# Reshaping a minibinder for a DNA methyltransferase

The target is a site-specific DNA-methyltransferase from unclassified Pleurocapsales.

Target sequence: MPSVKIGDKWLLGRHIVYCADTSSNKFINHLPSEAALAIVTPAVGWNHNYSIDKAHIVVVILEEDQIYNFCHHQQMPFQFELLIHNLYIAVFSRRSIHKPVKPSEIEGIEGVVSFLVNQYTHWGGIVLAPFLRNGEILMTCERMGRVCVSGDKNPQAVKRTLTRWQSWTNKQAQKELSPS

Starting binder sequence: GRSRLRRVTYTFFLKGPDGRPFELTRDLYIIRDDDDDDDEPRLRRILRRRLKELSSEGFESYKRSVRVREEEEDE

Backbone model:
């Protein structure tokens, strides 16, 4: 059973999972630039700093009454809103992006994540996920041939994600040891 | 049921804190199953909440109506 501690960096094939505060300099400094998509699912009380300037498209899943309140505090331009079943989603980009294409049937949070990944990334594209939840975004990236760079300050969320990925791939996650 | 994609283009008629009137036009894309019940009351609630959010940011409506244009993407 992997022992996960705050400060850890885990390698899951090409995916990277940090156990860290997603607003920390360590997490932000390790984010690749030029990512295709960031999928942000902020915790309750998360303030205005969703500083994912390293993705071409940023998607934020919000509460029904947070869309314009949230938008006024973002530097990245708001493009449009998605309502997928009961999920309210704000879409941001510094460039004009293509409107959504009619999807196949969407089921559950994993279906929503699959739709977003399919809509806004290509095979091999990088997806940023500053909150892991139950690992849905990383597992979707694995199944769709994308690369997930992610983090969560909760060691249990990281551990669940590692376990899911190892079970699915039959590979071992590798902890990267800090030289210091 | 199959998913349907609907584009709702709406326009608010606003004044910011500087008192200058302007129109804010935005798109809302709605993805739902084909068997969805009528969502018109939900859309109205959403638009009212968007206006309330804008009011809390210092933007007030100078018209009581909202222009709404709807397009269906599945033909």

All structures and binding outcomes described here are computed predictions, and none comes from an assay.

## Mutant 1

Tyr29→Phe + Arg69→Glu is predicted to leave binding essentially unchanged. On the binder's second strand, Phe29 rests against target Phe80, Leu82, Lys99 and Pro100 as tyrosine does, and keeps the backbone hydrogen bonds to target Glu81 and Leu83. The hydroxyl therefore appears dispensable. Binder position 69, on the third strand, makes no lasting contact in either form. The starting design remains the current lead.

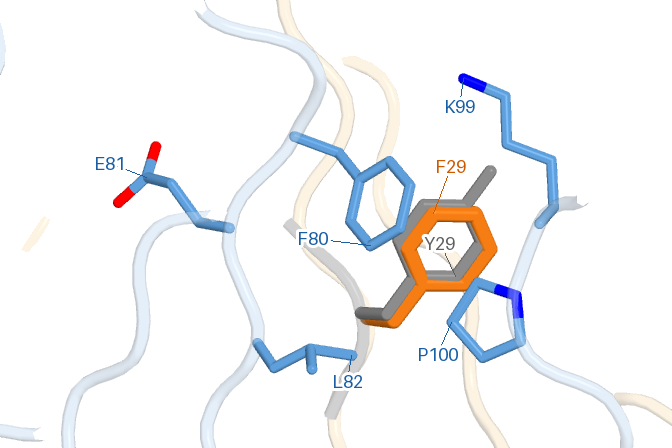
Tyr29→Phe, with the old side chain gray, the new one orange, and target Phe80, Glu81, Leu82, Lys99 and Pro100 blue. Here and below, any dashes link polar atoms that lie close in one sampled model; the text follows the consensus of the predictions, so the two can differ.

## Mutant 2

Asp27→Glu + Tyr29→Phe + Tyr62→Leu is predicted to impair binding and is not kept. On the binder's second strand, Glu27 retains its backbone bond to target Glu81 and adds a salt bridge to target Lys99, while Phe29 preserves the ring's contacts. Binder loop position 62 has no stable partner before or after. Some contacts with target Tyr68 and Tyr88 disappear elsewhere, but nothing clearly explains the decline.

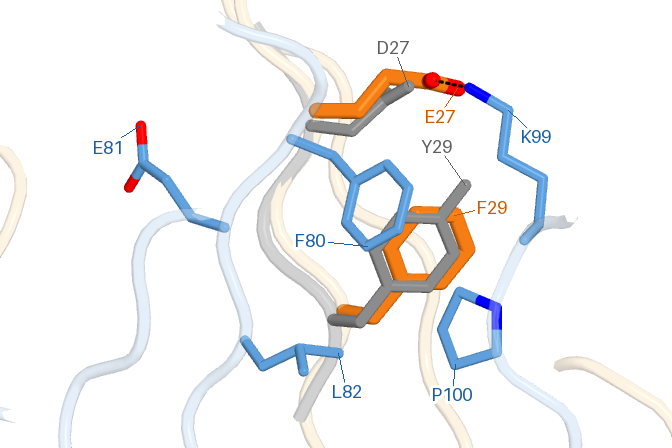
Asp27→Glu + Tyr29→Phe beside target Phe80, Glu81, Leu82, Lys99 and Pro100.

## Mutant 3

Together, Leu28→Arg + Arg45→Asn are predicted to impair binding severely, and both are dropped. In the current lead, second-strand Leu28 lies against target Glu81, and helical Arg45 pairs with target Glu64. The mutant cannot be placed reliably, so its contacts are unknown. A long, charged side chain may fit poorly beside the paired strands, but the swaps cannot be judged separately.

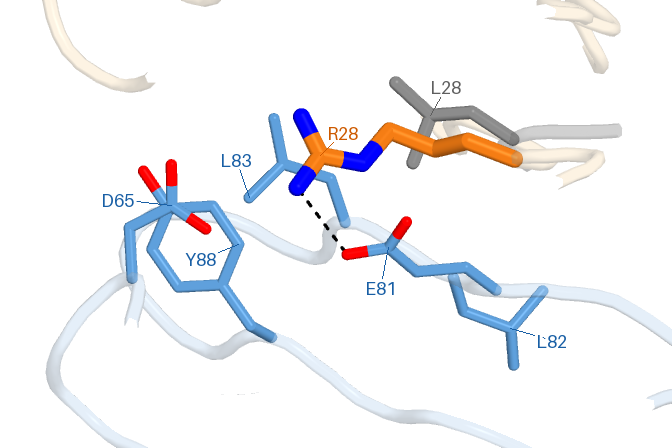
Leu28→Arg with target Asp65, Glu81, Leu82, Leu83 and Tyr88.

## Mutant 4

The helix swaps Glu53→Ser + Leu54→Ala are predicted to impair binding, so the current lead stands. Binder Glu53 lies along target residues 65 to 69 and hydrogen-bonds to the backbone of Ile67, Tyr68 and Asn69 in that stretch. Serine holds no lasting contact there, whereas binder Ala54 still meets target Tyr68 as leucine does. A carboxylate suits exposed backbone amides, making its removal the likelier cause.

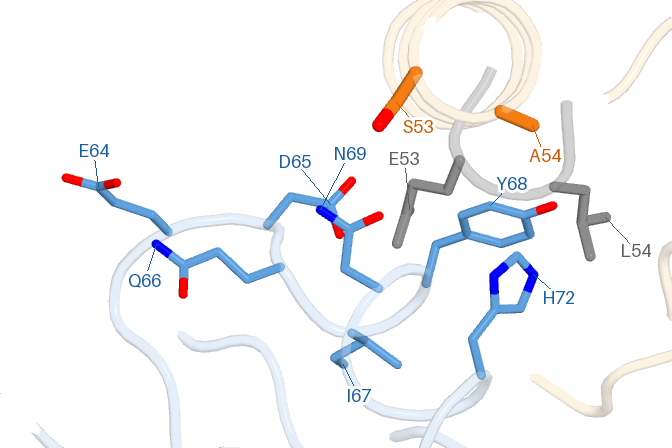
Glu53→Ser + Leu54→Ala facing target Glu64 through Asn69 and His72.

## Mutant 5

Tyr29→Phe + Asp34→Glu + Glu53→Gly is predicted to impair binding and is set aside. Binder Phe29 keeps the ring's contacts, and loop position 34 stays unengaged. Binder Gly53 gives up the glutamate's hydrogen bonds and only grazes target Tyr68. This again suggests that the glutamate matters, and glycine may also loosen the helix.

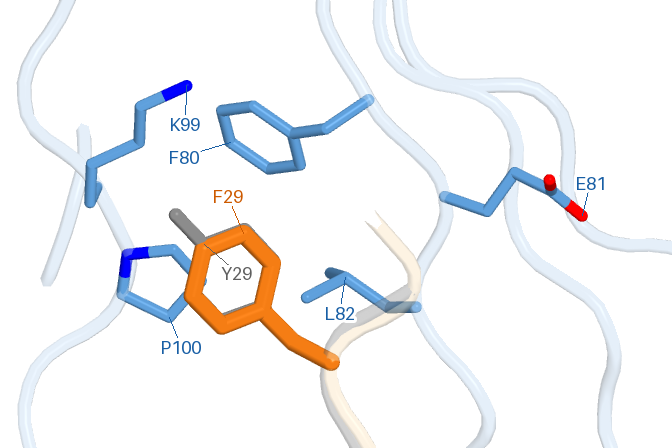
Tyr29→Phe among target Phe80, Glu81, Leu82, Lys99 and Pro100.

## Mutant 6

With Ser3→Lys + Arg42→Lys, predicted binding stays about level. In the binder's opening loop, Lys3 exchanges serine's hydrogen bond to the backbone of target Ser104 for packing against target Glu105. In its helix, Lys42 still reaches target Leu83 and the His85 backbone but lacks arginine's bonds to target Asn86 and Tyr88. Those bonds seem either expendable or offset by the new packing. Neither swap is adopted.

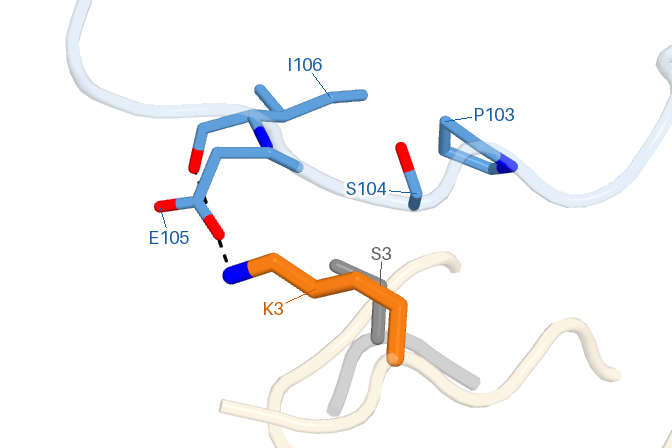
Ser3→Lys near target Pro103, Ser104, Glu105 and Ile106.

## Mutant 7

The pair Phe12→Met + Arg45→Glu is predicted to impair binding and goes no further. On the binder's first strand, Met12 settles against target Tyr68, which phenylalanine only brushes. Binder Glu45 loses the salt bridge to target Glu64, and binder Arg49 and Arg50 turn toward target Asp65. Mutants 1 and 6 lose the position 45 bridge without evident cost, so repulsion from this acidic patch is a more plausible explanation.

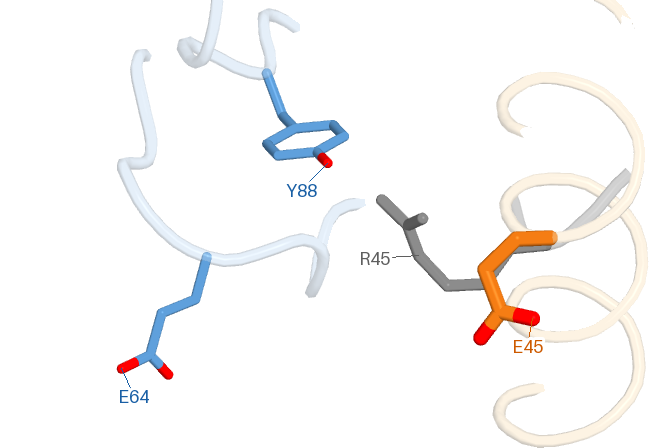
Arg45→Glu with target Glu64 and Tyr88.

## Mutant 8

Ser3→Leu + Asp27→Glu + Arg32→Ala makes little difference to predicted binding, leaving the current lead in place. Binder Leu3 trades serine's hydrogen bond for a backbone bond to target Lys102 and packing against target Pro103, Glu105 and Ile106. On the binder's second strand, Glu27 keeps its backbone pairing, while Ala32 forfeits arginine's bond to the target His85 backbone. Gains and losses may cancel.

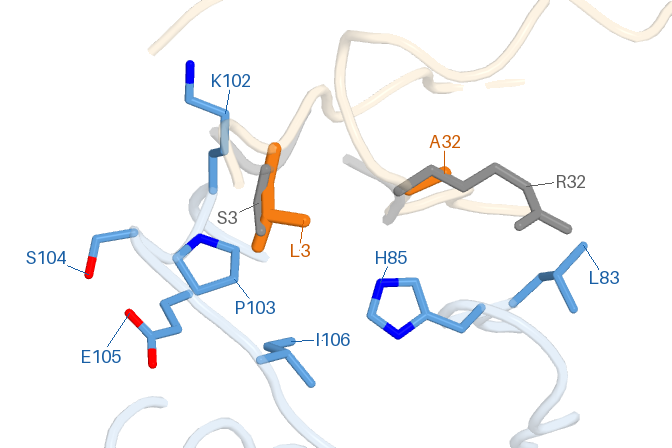
Ser3→Leu + Arg32→Ala with target Leu83, His85 and Lys102 through Ile106.

## Mutant 9

Combining Tyr10→Lys + Glu73→Asp is predicted to impair binding, and neither is retained. On the binder's first strand, Lys10 keeps a hydrogen bond to target Tyr68 and adds a salt bridge to target Glu81. In the binder's tail, the shorter Asp73 loses its bridge to target Lys99, which binder Glu71 takes over. Exposed ion pairs often yield little because water competes for them, but these contacts leave the decline unexplained.

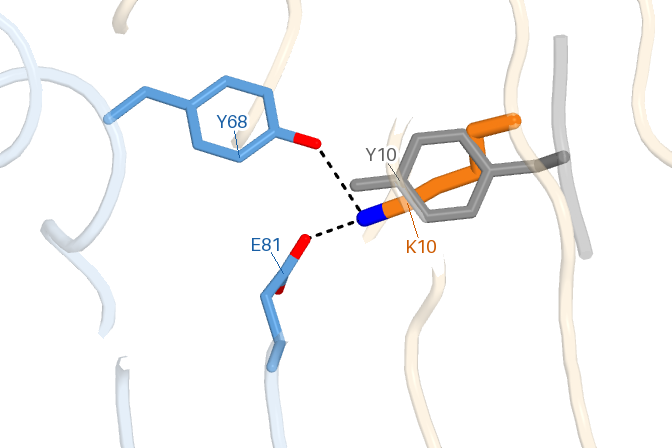
Tyr10→Lys beside target Tyr68 and Glu81.

## Mutant 10

Ser3→Leu + Arg45→Lys + Arg49→Ala is predicted to improve binding, and this mutant becomes the current lead. Binder Leu3 covers the target loop from Pro103 to Ile106 and forms a backbone bond to target Lys102. In the binder helix, the arginines' salt bridges to target Glu64 give way to packing, with Lys45 against target Tyr68 and Ala49 against target Cys71 and His72.

The binder shifts, and its Arg26 gains hydrogen bonds to the backbone of target Met76 and Phe78. Since Leu3 brings no net gain in mutant 8, the helix swaps may contribute by allowing a different seating, though no swap is isolated.

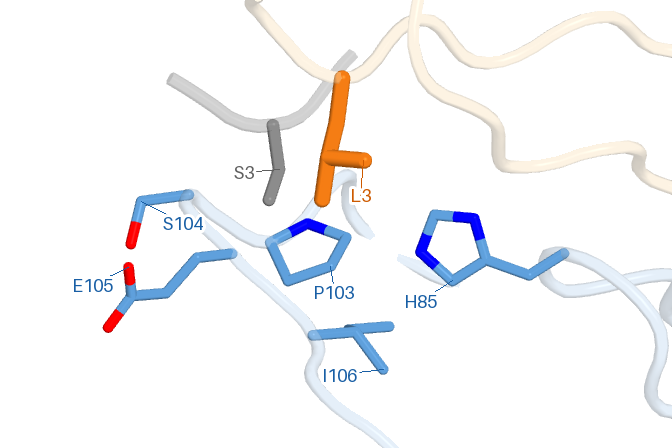
Ser3→Leu with target His85 and Pro103 through Ile106.

## Mutant 11

Leu28→Asn + Tyr29→Ile + Asp33→Ser is predicted to impair binding greatly and is discarded. In the current lead, Leu28 contacts target Glu81 and Leu83, Tyr29 lies against target Phe80, Leu82, Lys99 and Pro100, and loop residue Asp33 merely skims target His85. No dependable pose emerges for the mutant. Losing both a hydrophobic side chain and an aromatic ring probably undermines the strand pairing.

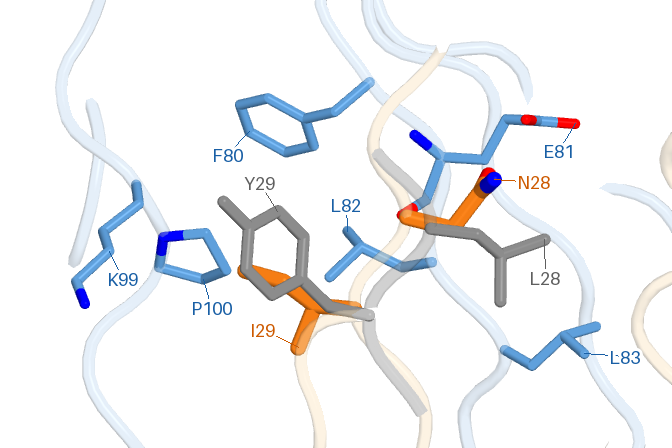
Leu28→Asn + Tyr29→Ile, laid onto the earlier design's pose, with target Phe80 through Leu83, Lys99 and Pro100.

## Mutant 12

The loop swaps Leu3→Glu + Asp36→Leu are predicted to impair binding sharply, so the current lead holds. Binder Glu3 still meets target Pro103 and Glu105 and gains hydrogen bonds to target His85 and the Ile106 backbone, but loses leucine's packing against Ile106. Binder Leu36 abandons aspartate's hydrogen bond and packing with target His85, and the pose moves. Either that loss or a negative charge beside target Glu105 could be responsible.

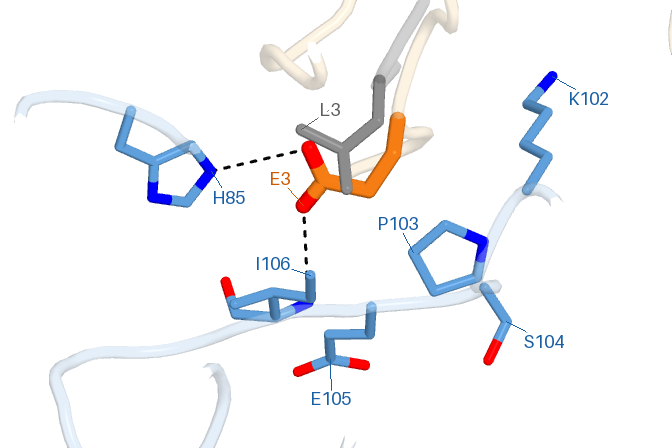
Leu3→Glu with target His85 and Lys102 through Ile106.

## Mutant 13

Ile31→Lys + Ala49→Leu is predicted to impair binding severely and is not carried forward. On the binder's second strand, Ile31 nestles against target Ile84, Pro103 and Phe115. Lysine retains only Ile84 of these and loses backbone pairing with target His85, though it still hydrogen-bonds to that residue. Binder Leu49 meets target Ile67 instead of Cys71 and His72 as the pose changes. Charge in a hydrophobic recess is the likely penalty, possibly compounded by bulk on the helix.

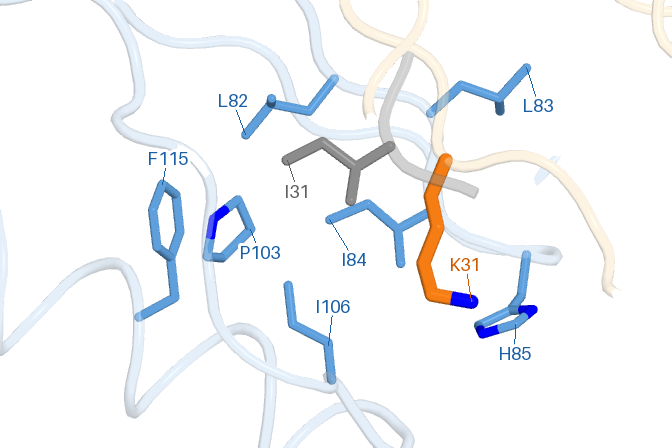
Ile31→Lys among target Leu83, Ile84, His85, Pro103 and Phe115.

## Mutant 14

Introducing Leu3→Tyr + Ile46→Leu is predicted to impair binding, and the current lead stays. Binder Tyr3 gains a hydrogen bond to the target Ile106 backbone but loses leucine's contacts with target Lys102 and Pro103. In the binder helix, Leu46 keeps target Ile67 and Tyr88 while releasing target Tyr68 and Leu83. Both new side chains offer ample nonpolar surface, which suggests a problem of shape at one or both sites.

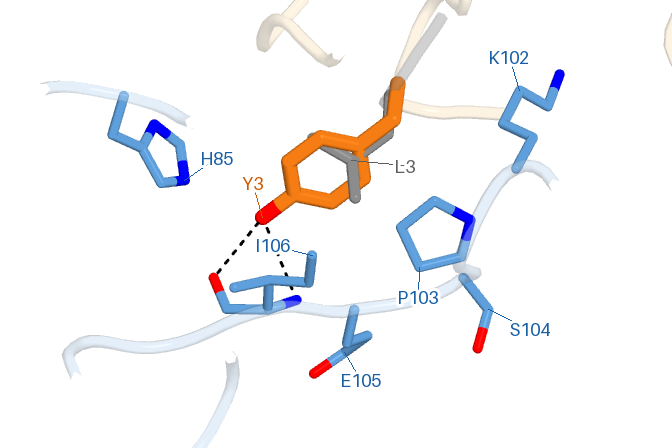
Leu3→Tyr beside target His85 and Lys102 through Ile106.

## Mutant 15

Leu3→Phe + Ile31→Val + Glu53→Ser is predicted to impair binding by a wide margin and is dropped. Binder Phe3, like tyrosine, misses target Pro103. The shorter binder Val31 loses target Phe115 and the backbone bond to target His85. Binder Ser53 relinquishes target His72 through Gln75, where glutamate rests in the current lead. The pose shifts, and the damage may reflect several anchors loosening at once.

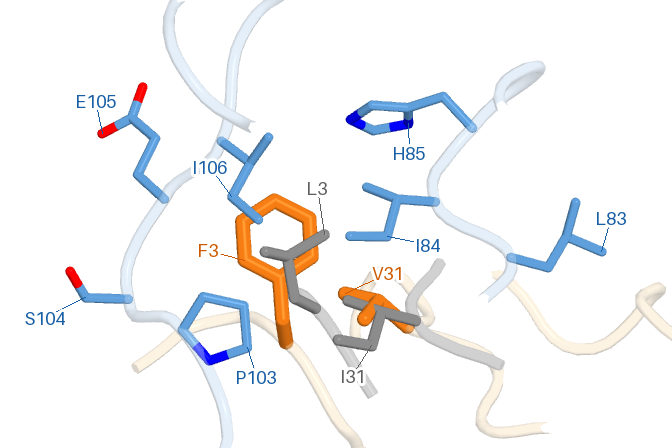
Leu3→Phe + Ile31→Val with target Leu83 through His85 and Pro103 through Ile106.

## Mutant 16

After Asp39→Gln + Glu57→His + Glu73→Ile, predicted binding is much the same, and the current lead is retained. In the binder helix, position 39 remains unengaged, and His57 leans on target His72 in place of glutamate's hydrogen bond to target Gln75. Binder position 73, previously without a stable partner, just reaches target Lys102. Although the pose shifts, these peripheral sites seem tolerant.

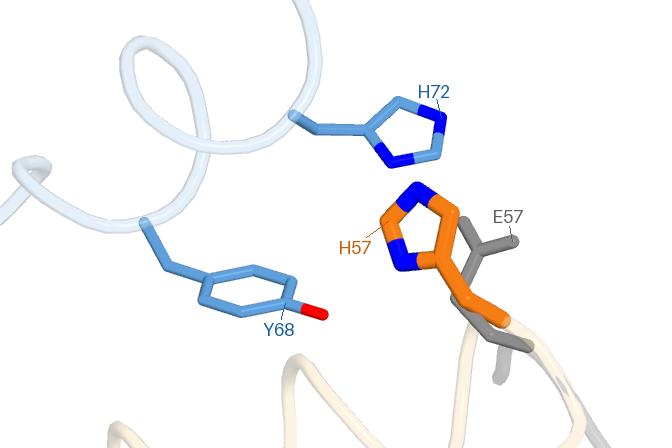
Glu57→His near target Tyr68 and His72, with the old binder laid onto the new pose.

## Mutant 17

Leu3→Ile + Arg42→His is predicted to improve binding, making this mutant the current lead. Binder Ile3 keeps target Pro103 and Glu105 but gives up leucine's other contacts. Binder His42 retains target Leu83 and trades arginine's contacts with target Glu64 and Tyr68 for packing and a hydrogen bond with target Tyr88.

Binder Arg32 also engages target Leu83 and the His85 backbone, while binder Arg26 loses the bonds gained in mutant 10, so these appear optional. A compact, polar ring plausibly suits the target's leucine and tyrosine, but the gain belongs to the two swaps jointly.

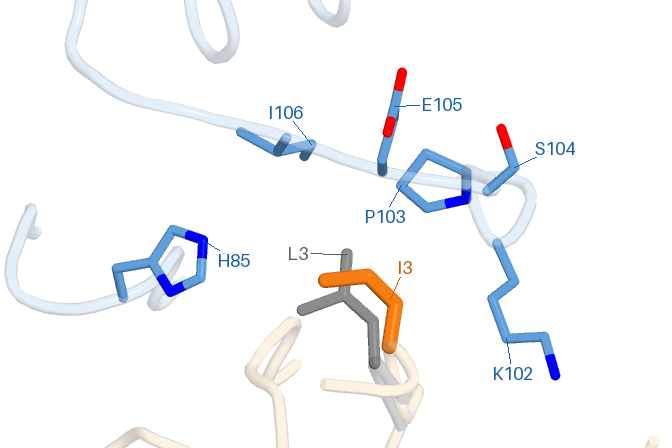
Leu3→Ile with target His85 and Lys102 through Ile106.

## Mutant 18

Tyr29→Phe + Lys52→Ala is predicted neither to improve nor to impair binding appreciably, and is not adopted. Binder Phe29 again reproduces tyrosine's contacts. In the binder helix, Ala52 loses lysine's packing against target Tyr68, a contact that seems to contribute little.

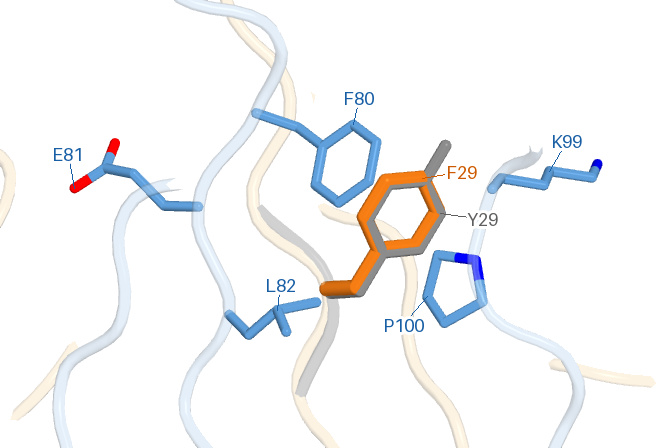
Tyr29→Phe against target Phe80, Glu81, Leu82, Lys99 and Pro100.

## The final design

The best design overall is mutant 17, which differs from the start by Ser3→Ile + Arg42→His + Arg45→Lys + Arg49→Ala. Its interface is modelled with confidence, and it is predicted to bind better than the starting design.

Final binder sequence: GRIRLRRVTYTFFLKGPDGRPFELTRDLYIIRDDDDDDDEPHLRKILRARLKELSSEGFESYKRSVRVREEEEDE

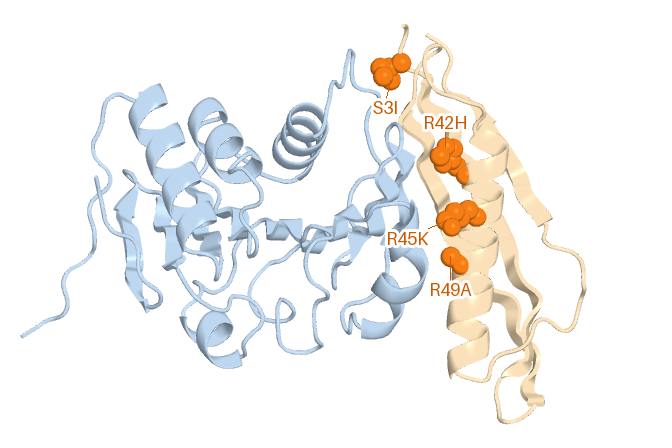
The final complex, with the target pale blue, the binder pale orange and the side chains that differ from the start as orange spheres.

## What this target wants

The predictions favor a binder strand whose positions 27, 29 and 31 pair with the backbone of target Glu81, Leu83 and His85. They support leucine at binder position 28, tyrosine or phenylalanine at 29, and isoleucine at 31 to reach target Ile84, Pro103 and Phe115. Every mutant that alters binder position 28 or 31 fares far worse, though always with other swaps present.

Around this core, the favored binder places leucine or isoleucine at position 3 against target Pro103 and keeps Asp36 beside target His85. Its helix offers His42 and Ile46 to target Tyr88, with lysine at 45, a small residue at 49 and glutamate at 53.

The predictions argue against combinations that put charge or polarity at binder positions 28 and 31, an acid or aromatic ring at 3, an acid at 45, or a short side chain at 53. Added salt bridges are no guarantee of improvement, and the favored designs pair an intact strand with closely fitting side chains around it.